# Reshaping a Nanobody Surface Against PurS, Swap by Swap

The target is the bacterial protein phosphoribosylformylglycinamidine synthase subunit PurS.

Target sequence: MKVRILVSFKDSVLDPQGQTVKNALHTMGYAAVKDVRQGKVFELDLEGATKKEAETLVPEIARRVLANPIIEKFDWEILKGRQGSSP

Starting nanobody, the first template, numbered straight along the chain: QVQLQESGGGLVQAGGSLRLSCAASGSSISSYAMDWDRQAPGKQRELVATIFTSGTTDYADSVKGRFTISRDNAKNTVYLQMNSLKPEDTAVYYCNAIDVPPGRGTKEYWGQGTQVTVSS

Backbone model:
Amino acid sequence: MKVRILVSFKDSVLDPQGQTVKNALHTMGYAAVKDVRQGKVFELDLEGATKKEAETLVPEIARRVLANPIIEKFDWEILKGRQGSSP
Amino acid sequence: QVQLQESGGGLVQAGGSLRLSCAASGSSISSYAMDWDRQAPGKQRELVATIFTSGTTDYADSVKGRFTISRDNAKNTVYLQMNSLKPEDTAVYYCNAIDVPPGRGTKEYWGQGTQVTVSS
Repeated sequence: MKVRILVSFKDSVLDPQGQTVKNALHTMGYAAVKDVRQGKVFELDLEGATKKEAETLVPEIARRVLANPIIEKFDWEILKGRQGSSP
Repeated sequence: QVQLQESGGGLVQAGGSLRLSCAASGSSISSYAMDWDRQAPGKQRELVATIFTSGTTDYADSVKGRFTISRDNAKNTVYLQMNSLKPEDTAVYYCNAIDVPPGRGTKEYWGQGTQVTVSS
């Protein structure tokens, strides 16, 4: 089973890289851009995991290893082609 | 959808113990990671302890060896056993339930908090 995990800063947390990009966009004349938020993407191959096992493992891995739970949030999805019926 | 209510806070002398409870209603907590957070006046909120659905636990360095998080899914309740309390443990303690269904993002549910005051 393959999963994708998206990690980004919580809404109330300053994102220095996003702020730098926003400032550059304003200098280029894109003044309507109110905010820029950057994030990280992880793709995990969970060999042999069921959907129920992934629902236990992914939040634990994300919160322990991939994200700082104080300042970051995450979302995740099961990548299509691994959830369907057998061939 | 889950409502959380903390209890067990109070005034305790340094070196003493307290046990906080977090009673949940509206949904079972068996599929949630459960946190205890704390916030002292003028300070940032601090993650104190986590118990995952697997039963794995994590603690802030400042409380390791003194605090124990546990859950009782049958009672829909999470506990924080706090031993060897110090004045710096004085804060409002919050229970937090975290649900991360695939494709739906992180959903957090917070209790109202319970005050813990540790006197010298």

Every structure here is a computed model, and every change in binding is a model's judgment of those predicted interfaces, not a measurement.

## CDR2 and the tip of CDR3

Could I trouble you to assess whether S54R plus V100Y turns this nanobody into a better or a worse binder? In the template, S54 in CDR2 hydrogen-bonds to the target's E60. V100 in CDR3 rests against the target's F74, while its backbone hydrogen-bonds to W76. Neither, by prediction: the mutant stays comparable, so the template is kept. R54 now forms a salt bridge with E60, and Y100 reaches P59, R63 and F74, with a hydrogen bond to R63. L47, in the framework, loses its contact with I70. The new contacts look favorable on paper, and they don't explain why no gain follows.

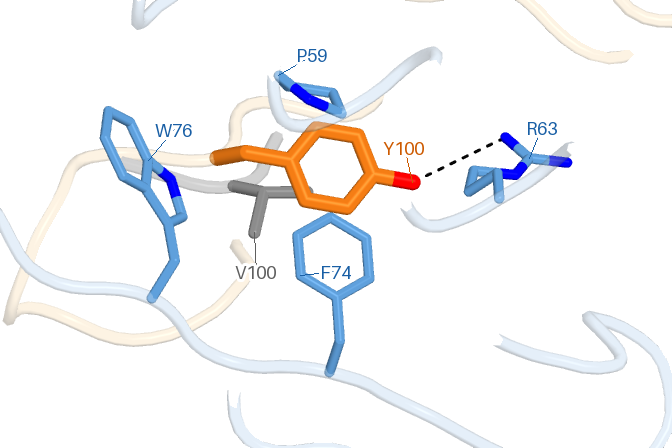
Close-up of V100Y with the target's P59, R63, F74 and W76; the old side chain is gray, the new one orange and the target's residues blue. Throughout, dashed lines are the polar contacts of just the one model drawn; the text counts only contacts that most of the models share.

Does combining F52L, T56M and G105L strengthen the nanobody's binding to the target? F52 lies across the target's E60, R63 and R64. T56 hydrogen-bonds to E60 and also touches R64, and G105 offers a backbone hydrogen bond to D75. No, predicted binding gets much weaker, and the template stays. The model can't place this mutant with any confidence, so there are no new contacts to read. One likely factor is that methionine can't replace threonine's hydrogen bond to E60, but three swaps came together and none can be singled out.

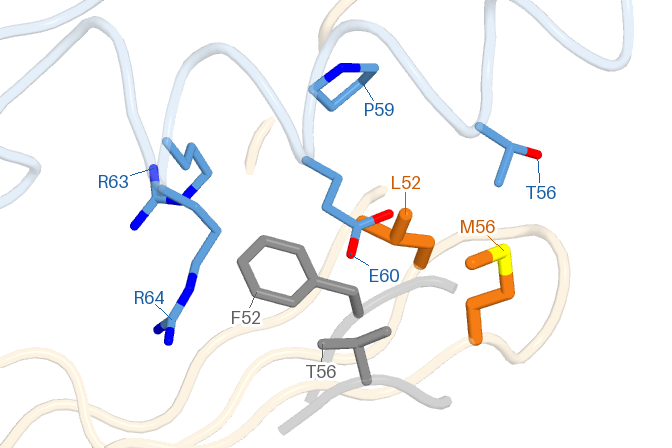
Close-up of F52L and T56M with the target's T56, P59, E60, R63 and R64.

## CDR1 beside R63

What's the effect of I29G with A33I on binding to the target? Both residues sit in CDR1. I29 has no steady contact with the target, and A33 only grazes R63. Positive, according to the model, and this mutant becomes the new template. I33 now rests firmly against R63, while G29 still makes no steady contact. The likely reason is size, since isoleucine offers more nonpolar surface than alanine. Because I29G came along, its share in the gain remains unknown.

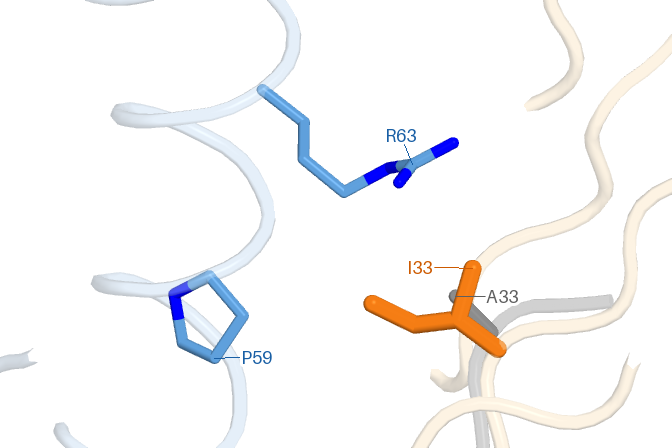
Close-up of A33I with the target's P59 and R63.

Is it true that S54D and P102S together would leave binding to the target unaffected? S54 holds its hydrogen bond to E60, and P102 in CDR3 nestles against the target's E55, W76 and I78. No, binding is predicted to drop, and the template is unchanged. D54 now sits close to E60, negative beside negative, and S102 keeps only W76. The binder's own T56 lets go of E60 and hydrogen-bonds to R64 instead. Charge repulsion at E60 probably contributes, though the smaller side chain at 102 could matter as well.

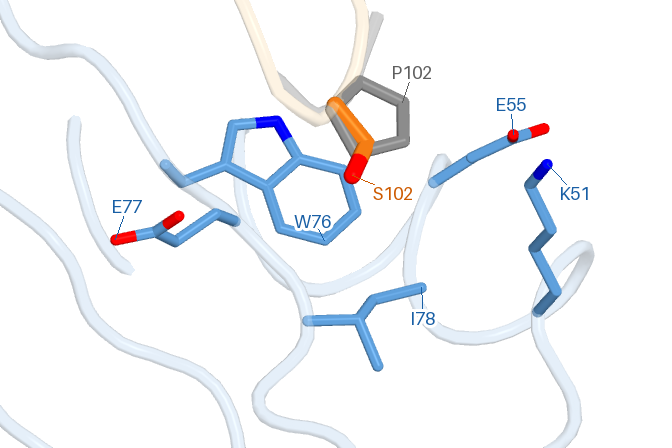
Close-up of P102S with the target's K51, E55, W76, E77 and I78.

What happens to binding in the mutant carrying I33L, V100I and P101V? I33 rests against R63. V100 touches F74 and hydrogen-bonds to W76 through its backbone, and P101 merely brushes W76. Binding likely goes down, so the template holds. L33 still covers R63, V101 still only brushes W76, and I100 keeps its backbone bond but trades F74 for P59. Elsewhere, T56 loses its hydrogen bond to E60 and P102 loses E55. All three swaps exchange one nonpolar side chain for another, so shape is a likelier cause than polarity, but the contacts don't say which swap matters most.

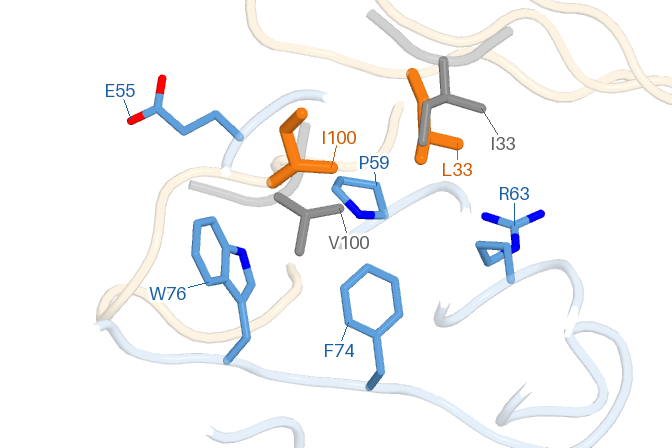
Close-up of V100I and I33L with the target's E55, P59, R63, F74 and W76.

## The charged face of CDR2

Could I trouble you to assess whether T50V and S54R make a better or a worse binder? T50 comes only lightly near R63, and S54 hydrogen-bonds to E60. A much worse one, the model predicts, and the template stays. Yet R54 gains a salt bridge with E60 and touches the target's T56 and L57. I33 and V100 both pick up P59, and I98 reaches R63. V50 has no steady contact at all. The visible contacts don't account for so large a loss. They do show that a salt bridge from position 54 isn't enough to carry a design.

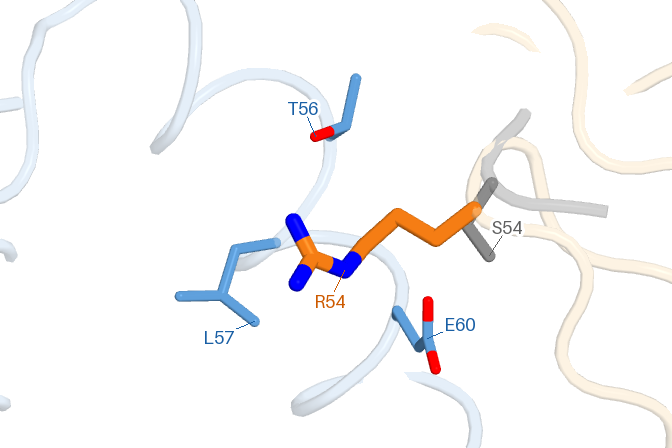
Close-up of S54R with the target's T56, L57 and E60.

Does pairing S54D with D58F strengthen binding to the target? S54 bonds to E60 as before, while D58, also in CDR2, lies against R64 and forms a salt bridge with it. No, predicted binding becomes far weaker, and the template is kept. The model finds no reliable placement for the mutant, so its contacts can't be described. Both swaps plausibly work against the local charges: aspartate brings a negative charge toward E60, and phenylalanine takes one away from R64. Their separate effects can't be told apart.

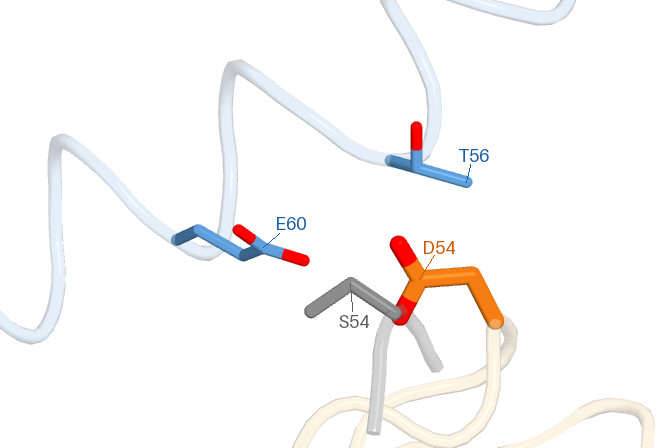
Close-up of S54D with the target's T56 and E60.

What's the effect of F52H, D58G and V100I on binding? F52 covers E60, R63 and R64, D58 holds its salt bridge to R64, and V100 touches F74 and bonds to W76 through its backbone. Negative, and strongly so by prediction; the template remains. Once more the modelled complex is too uncertain to give usable contacts. Glycine has no side chain with which to answer R64's positive charge, which probably hurts, but the other two swaps may share the blame.

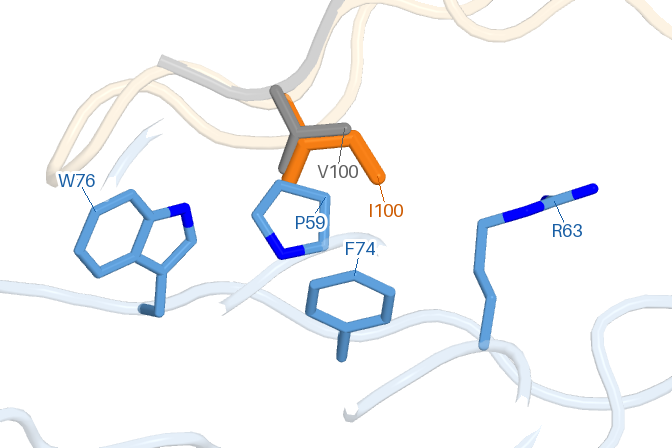
Close-up of V100I with the target's P59, R63, F74 and W76.

## CDR3 along the target's strand

Is it true that T53S with T106I would leave binding unaffected? T53 only skims the target's T56. T106 does more: its side chain hydrogen-bonds to the backbone of F74, and its own backbone hydrogen-bonds to D75. No, binding is expected to drop, and the template stands. I106 loses both hydrogen bonds and leans on K73 instead. S53 sits much as T53 did, and P102 loses E55. The likely reason is polarity, as isoleucine's side chain can't form hydrogen bonds.

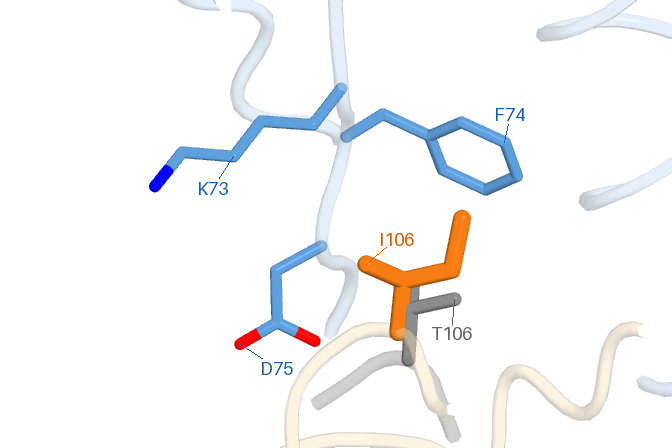
Close-up of T106I with the target's K73, F74 and D75.

What happens to binding when I33L, P102A and T106I arrive together? I33 rests on R63, P102 touches E55, W76 and I78, and T106 makes its hydrogen bonds to F74 and D75. It likely goes down, and the template isn't replaced. L33 now only grazes P59 and R63, A102 gives up E55, and I106 touches F74 and D75 without hydrogen bonds. F52 and V100 each gain P59, evidently without making up the difference. The missing hydroxyl at 106 is again a plausible cause, though not an isolated one.

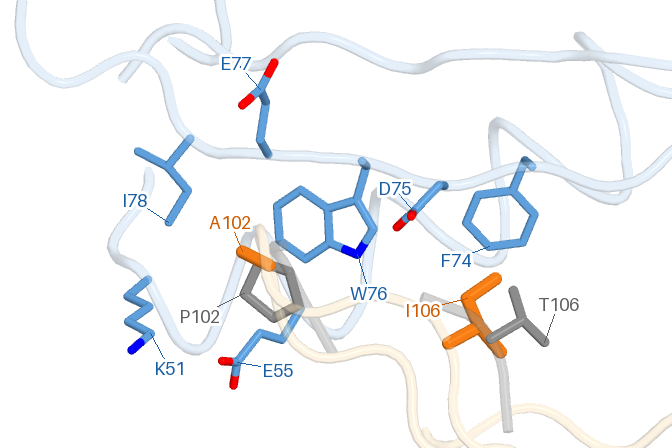
Close-up of P102A and T106I with the target's K51, E55, F74, D75, W76, E77 and I78.

Could I trouble you to assess whether D58E and I98L give a better or a worse binder? D58 has its salt bridge with R64, and I98 in CDR3 barely reaches R63. Neither, on the model's reckoning; the mutant is comparable, and the template stays. E58 keeps both the salt bridge and the contact with R64, and L98 lightly meets R63 and F74. I33 and V100 gain P59, T106 adds a side-chain hydrogen bond to D75, and T56 no longer lies against E60. Glutamate carries the same negative charge as aspartate, which probably explains why little is lost.

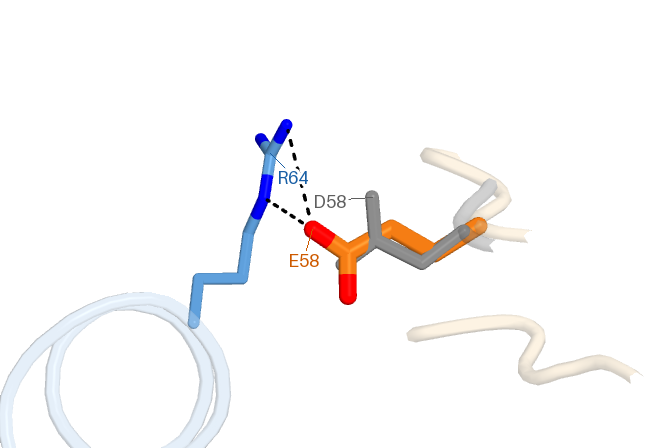
Close-up of D58E with the target's R64.

Does the trio D58T, G103R and G105H strengthen binding to the target? D58 pairs with R64, G103 shares a backbone-to-backbone hydrogen bond with W76, and G105 only brushes D75. No, predicted binding gets weaker, and the template is retained. R103 keeps the backbone bond and adds a salt bridge with E77, while H105 hydrogen-bonds to D75. But T58 touches R64 without a salt bridge, T56 loses E60, and P102 loses E55. Losing the negative charge at 58 may outweigh the new polar contacts, though the swaps aren't separated.

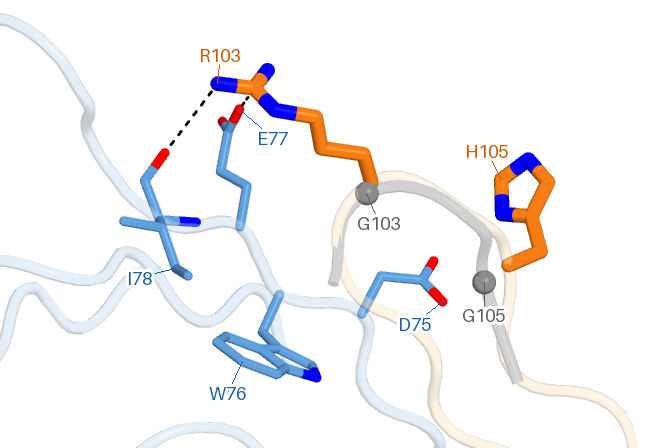
Close-up of G103R and G105H with the target's D75, W76, E77 and I78.

## Where the three loops meet

What's the effect of S31I, T56S and G105P on binding? S31 in CDR1 has no steady contact. T56 hydrogen-bonds to E60 and touches R64, and G105 sits lightly near D75. Positive, the model predicts, and this mutant becomes the new template. I31 now reaches E55, S56 hydrogen-bonds to R64 instead of E60, and P105 still only brushes D75. I33 and V100 also gain P59, and T106 adds a side-chain hydrogen bond to D75. The larger side chain at 31 probably helps by covering more surface, but the credit belongs to the set.

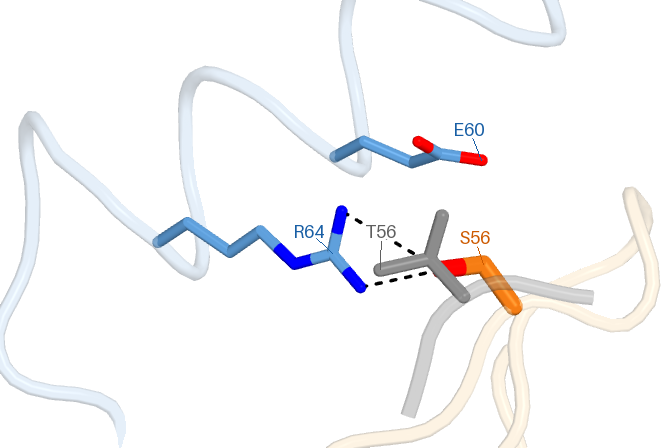
Close-up of T56S with the target's E60 and R64.

Is it true that I98V and T106S would leave binding unaffected? I98 hardly touches R63. T106 hydrogen-bonds through its side chain to F74's backbone and to D75, and through its backbone to D75. No, binding is predicted to rise, and the pair is carried into the new template. S106 keeps every one of those bonds, and V98 still only grazes R63. The visible gain is at Y32 in CDR1, which now hydrogen-bonds to E55 and lies against E55 and P59. T50 loses a hydrogen bond to R63, and F52 loses R64. Serine keeps the hydroxyl that threonine had, which fits the preserved bonds; how the swaps lead to Y32's new contacts isn't clear.

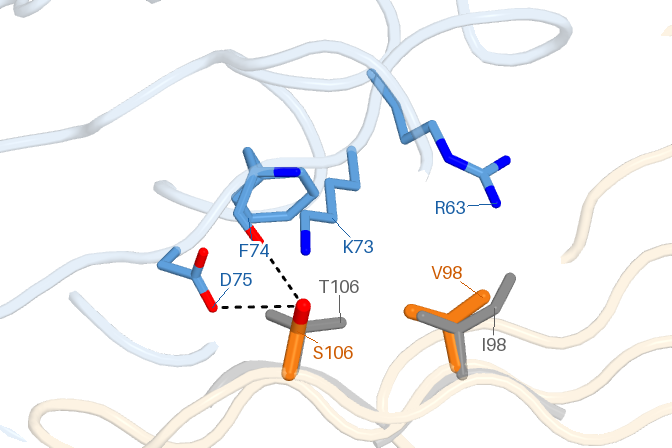
Close-up of T106S and I98V with the target's R63, K73, F74 and D75.

What happens to binding in the D58F, S106T mutant? D58 holds R64 by its salt bridge, and S106 makes its hydrogen bonds to F74 and D75. It likely goes down, so the template stays. T106 keeps all of 106's hydrogen bonds, but F58 merely skims R64, and Y32 loses its hydrogen bond to E55. The probable reason is that phenylalanine has no charge to offer R64, although reverting 106 could also play a part.

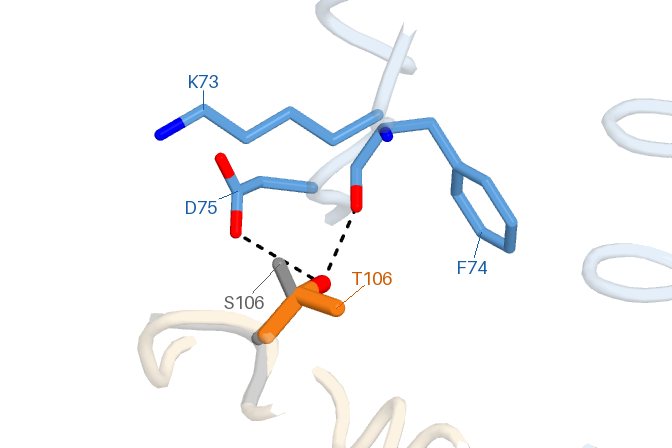
Close-up of S106T with the target's K73, F74 and D75.

Could I trouble you to assess whether I33F, S56R and D58F yield a better or a worse binder? I33 touches P59, R63 and F74, S56 hydrogen-bonds to R64, and D58 forms its salt bridge there. A worse binder, by prediction, and the template is kept. F33 covers the same three residues. R56 forms a salt bridge with E60 but puts a positive charge near R64, while F58 touches R64 without pairing with it. Y32 loses its hydrogen bond to E55, F52 loses P59, and P102 loses I78. The altered charge around R64 is the likeliest cause, though the three swaps can't be separated.

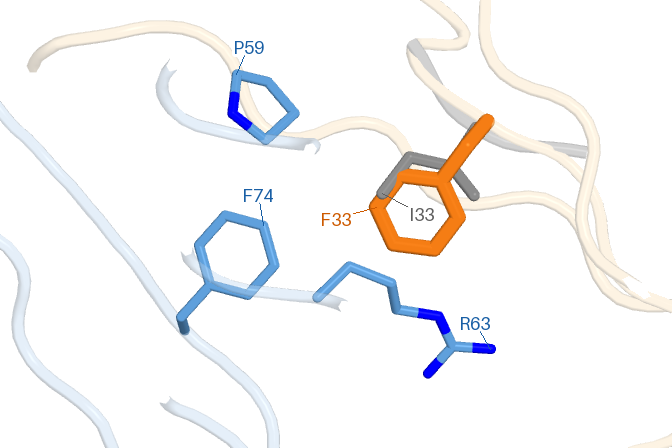
Close-up of I33F with the target's P59, R63 and F74.

The best design overall is therefore the template that took on I98V and T106S. It also carries I29G, A33I, S31I, T56S and G105P, and it is predicted to bind far better than the starting nanobody, through an interface modelled with moderate confidence.

Best design: QVQLQESGGGLVQAGGSLRLSCAASGSSGSIYIMDWDRQAPGKQRELVATIFTSGSTDYADSVKGRFTISRDNAKNTVYLQMNSLKPEDTAVYYCNAVDVPPGRPSKEYWGQGTQVTVSS

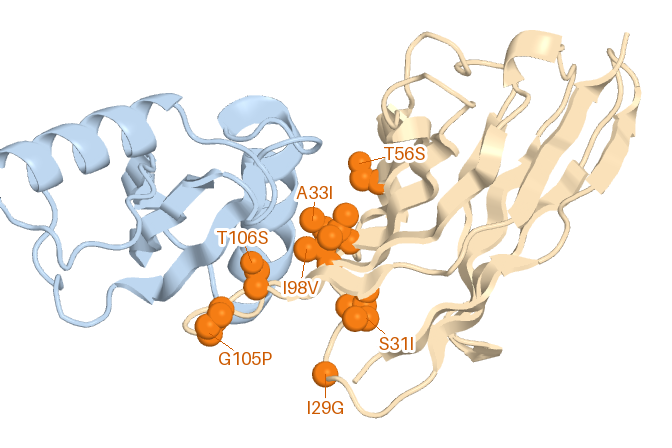
The whole final complex, with the target in pale blue, the binder in pale orange and the side chains that differ from the start as orange spheres.

## What this target wants from a binder

The predictions favor matching the charges on the target's helix. Position 58 wants a negative side chain facing R64: glutamate is tolerated alongside I98L, while every mutant with phenylalanine, glycine or threonine there falls behind. Position 54 suits a small, neutral serine near E60. Aspartate appears only in losing mutants, and arginine brings no gain despite its salt bridge. At 56, serine belongs to a winning set, whereas methionine and arginine appear only in losing ones.

Nonpolar and aromatic surface matters too. Isoleucine at 33 is favored over alanine, with leucine and phenylalanine both in weaker mutants, and isoleucine at 31 arrives with a gain. F52 looks worth keeping, since leucine and histidine there both coincide with large losses. Valine at 100 holds up better than isoleucine, and tyrosine merely matches it. P102 also seems best left alone, as serine and alanine each accompany a loss.

Along the target's strand, position 106 wants a small side chain with a hydroxyl. Serine and threonine both keep the hydrogen bonds to F74 and D75, and isoleucine loses them. The backbones of V100 and G103 meet W76, and an arginine at 103 doesn't pay off in the one set that includes it. D35 and E108, which pair with R63 and K10, were never varied, so keeping them is a sensible default, not a tested lesson.

What to avoid, then, is negative charge near E60, loss of negative charge near R64, and a greasy side chain at 106. A new salt bridge alone is no promise of better binding. Most of these swaps were tried in company, so each preference is a lead to test singly, not a settled rule.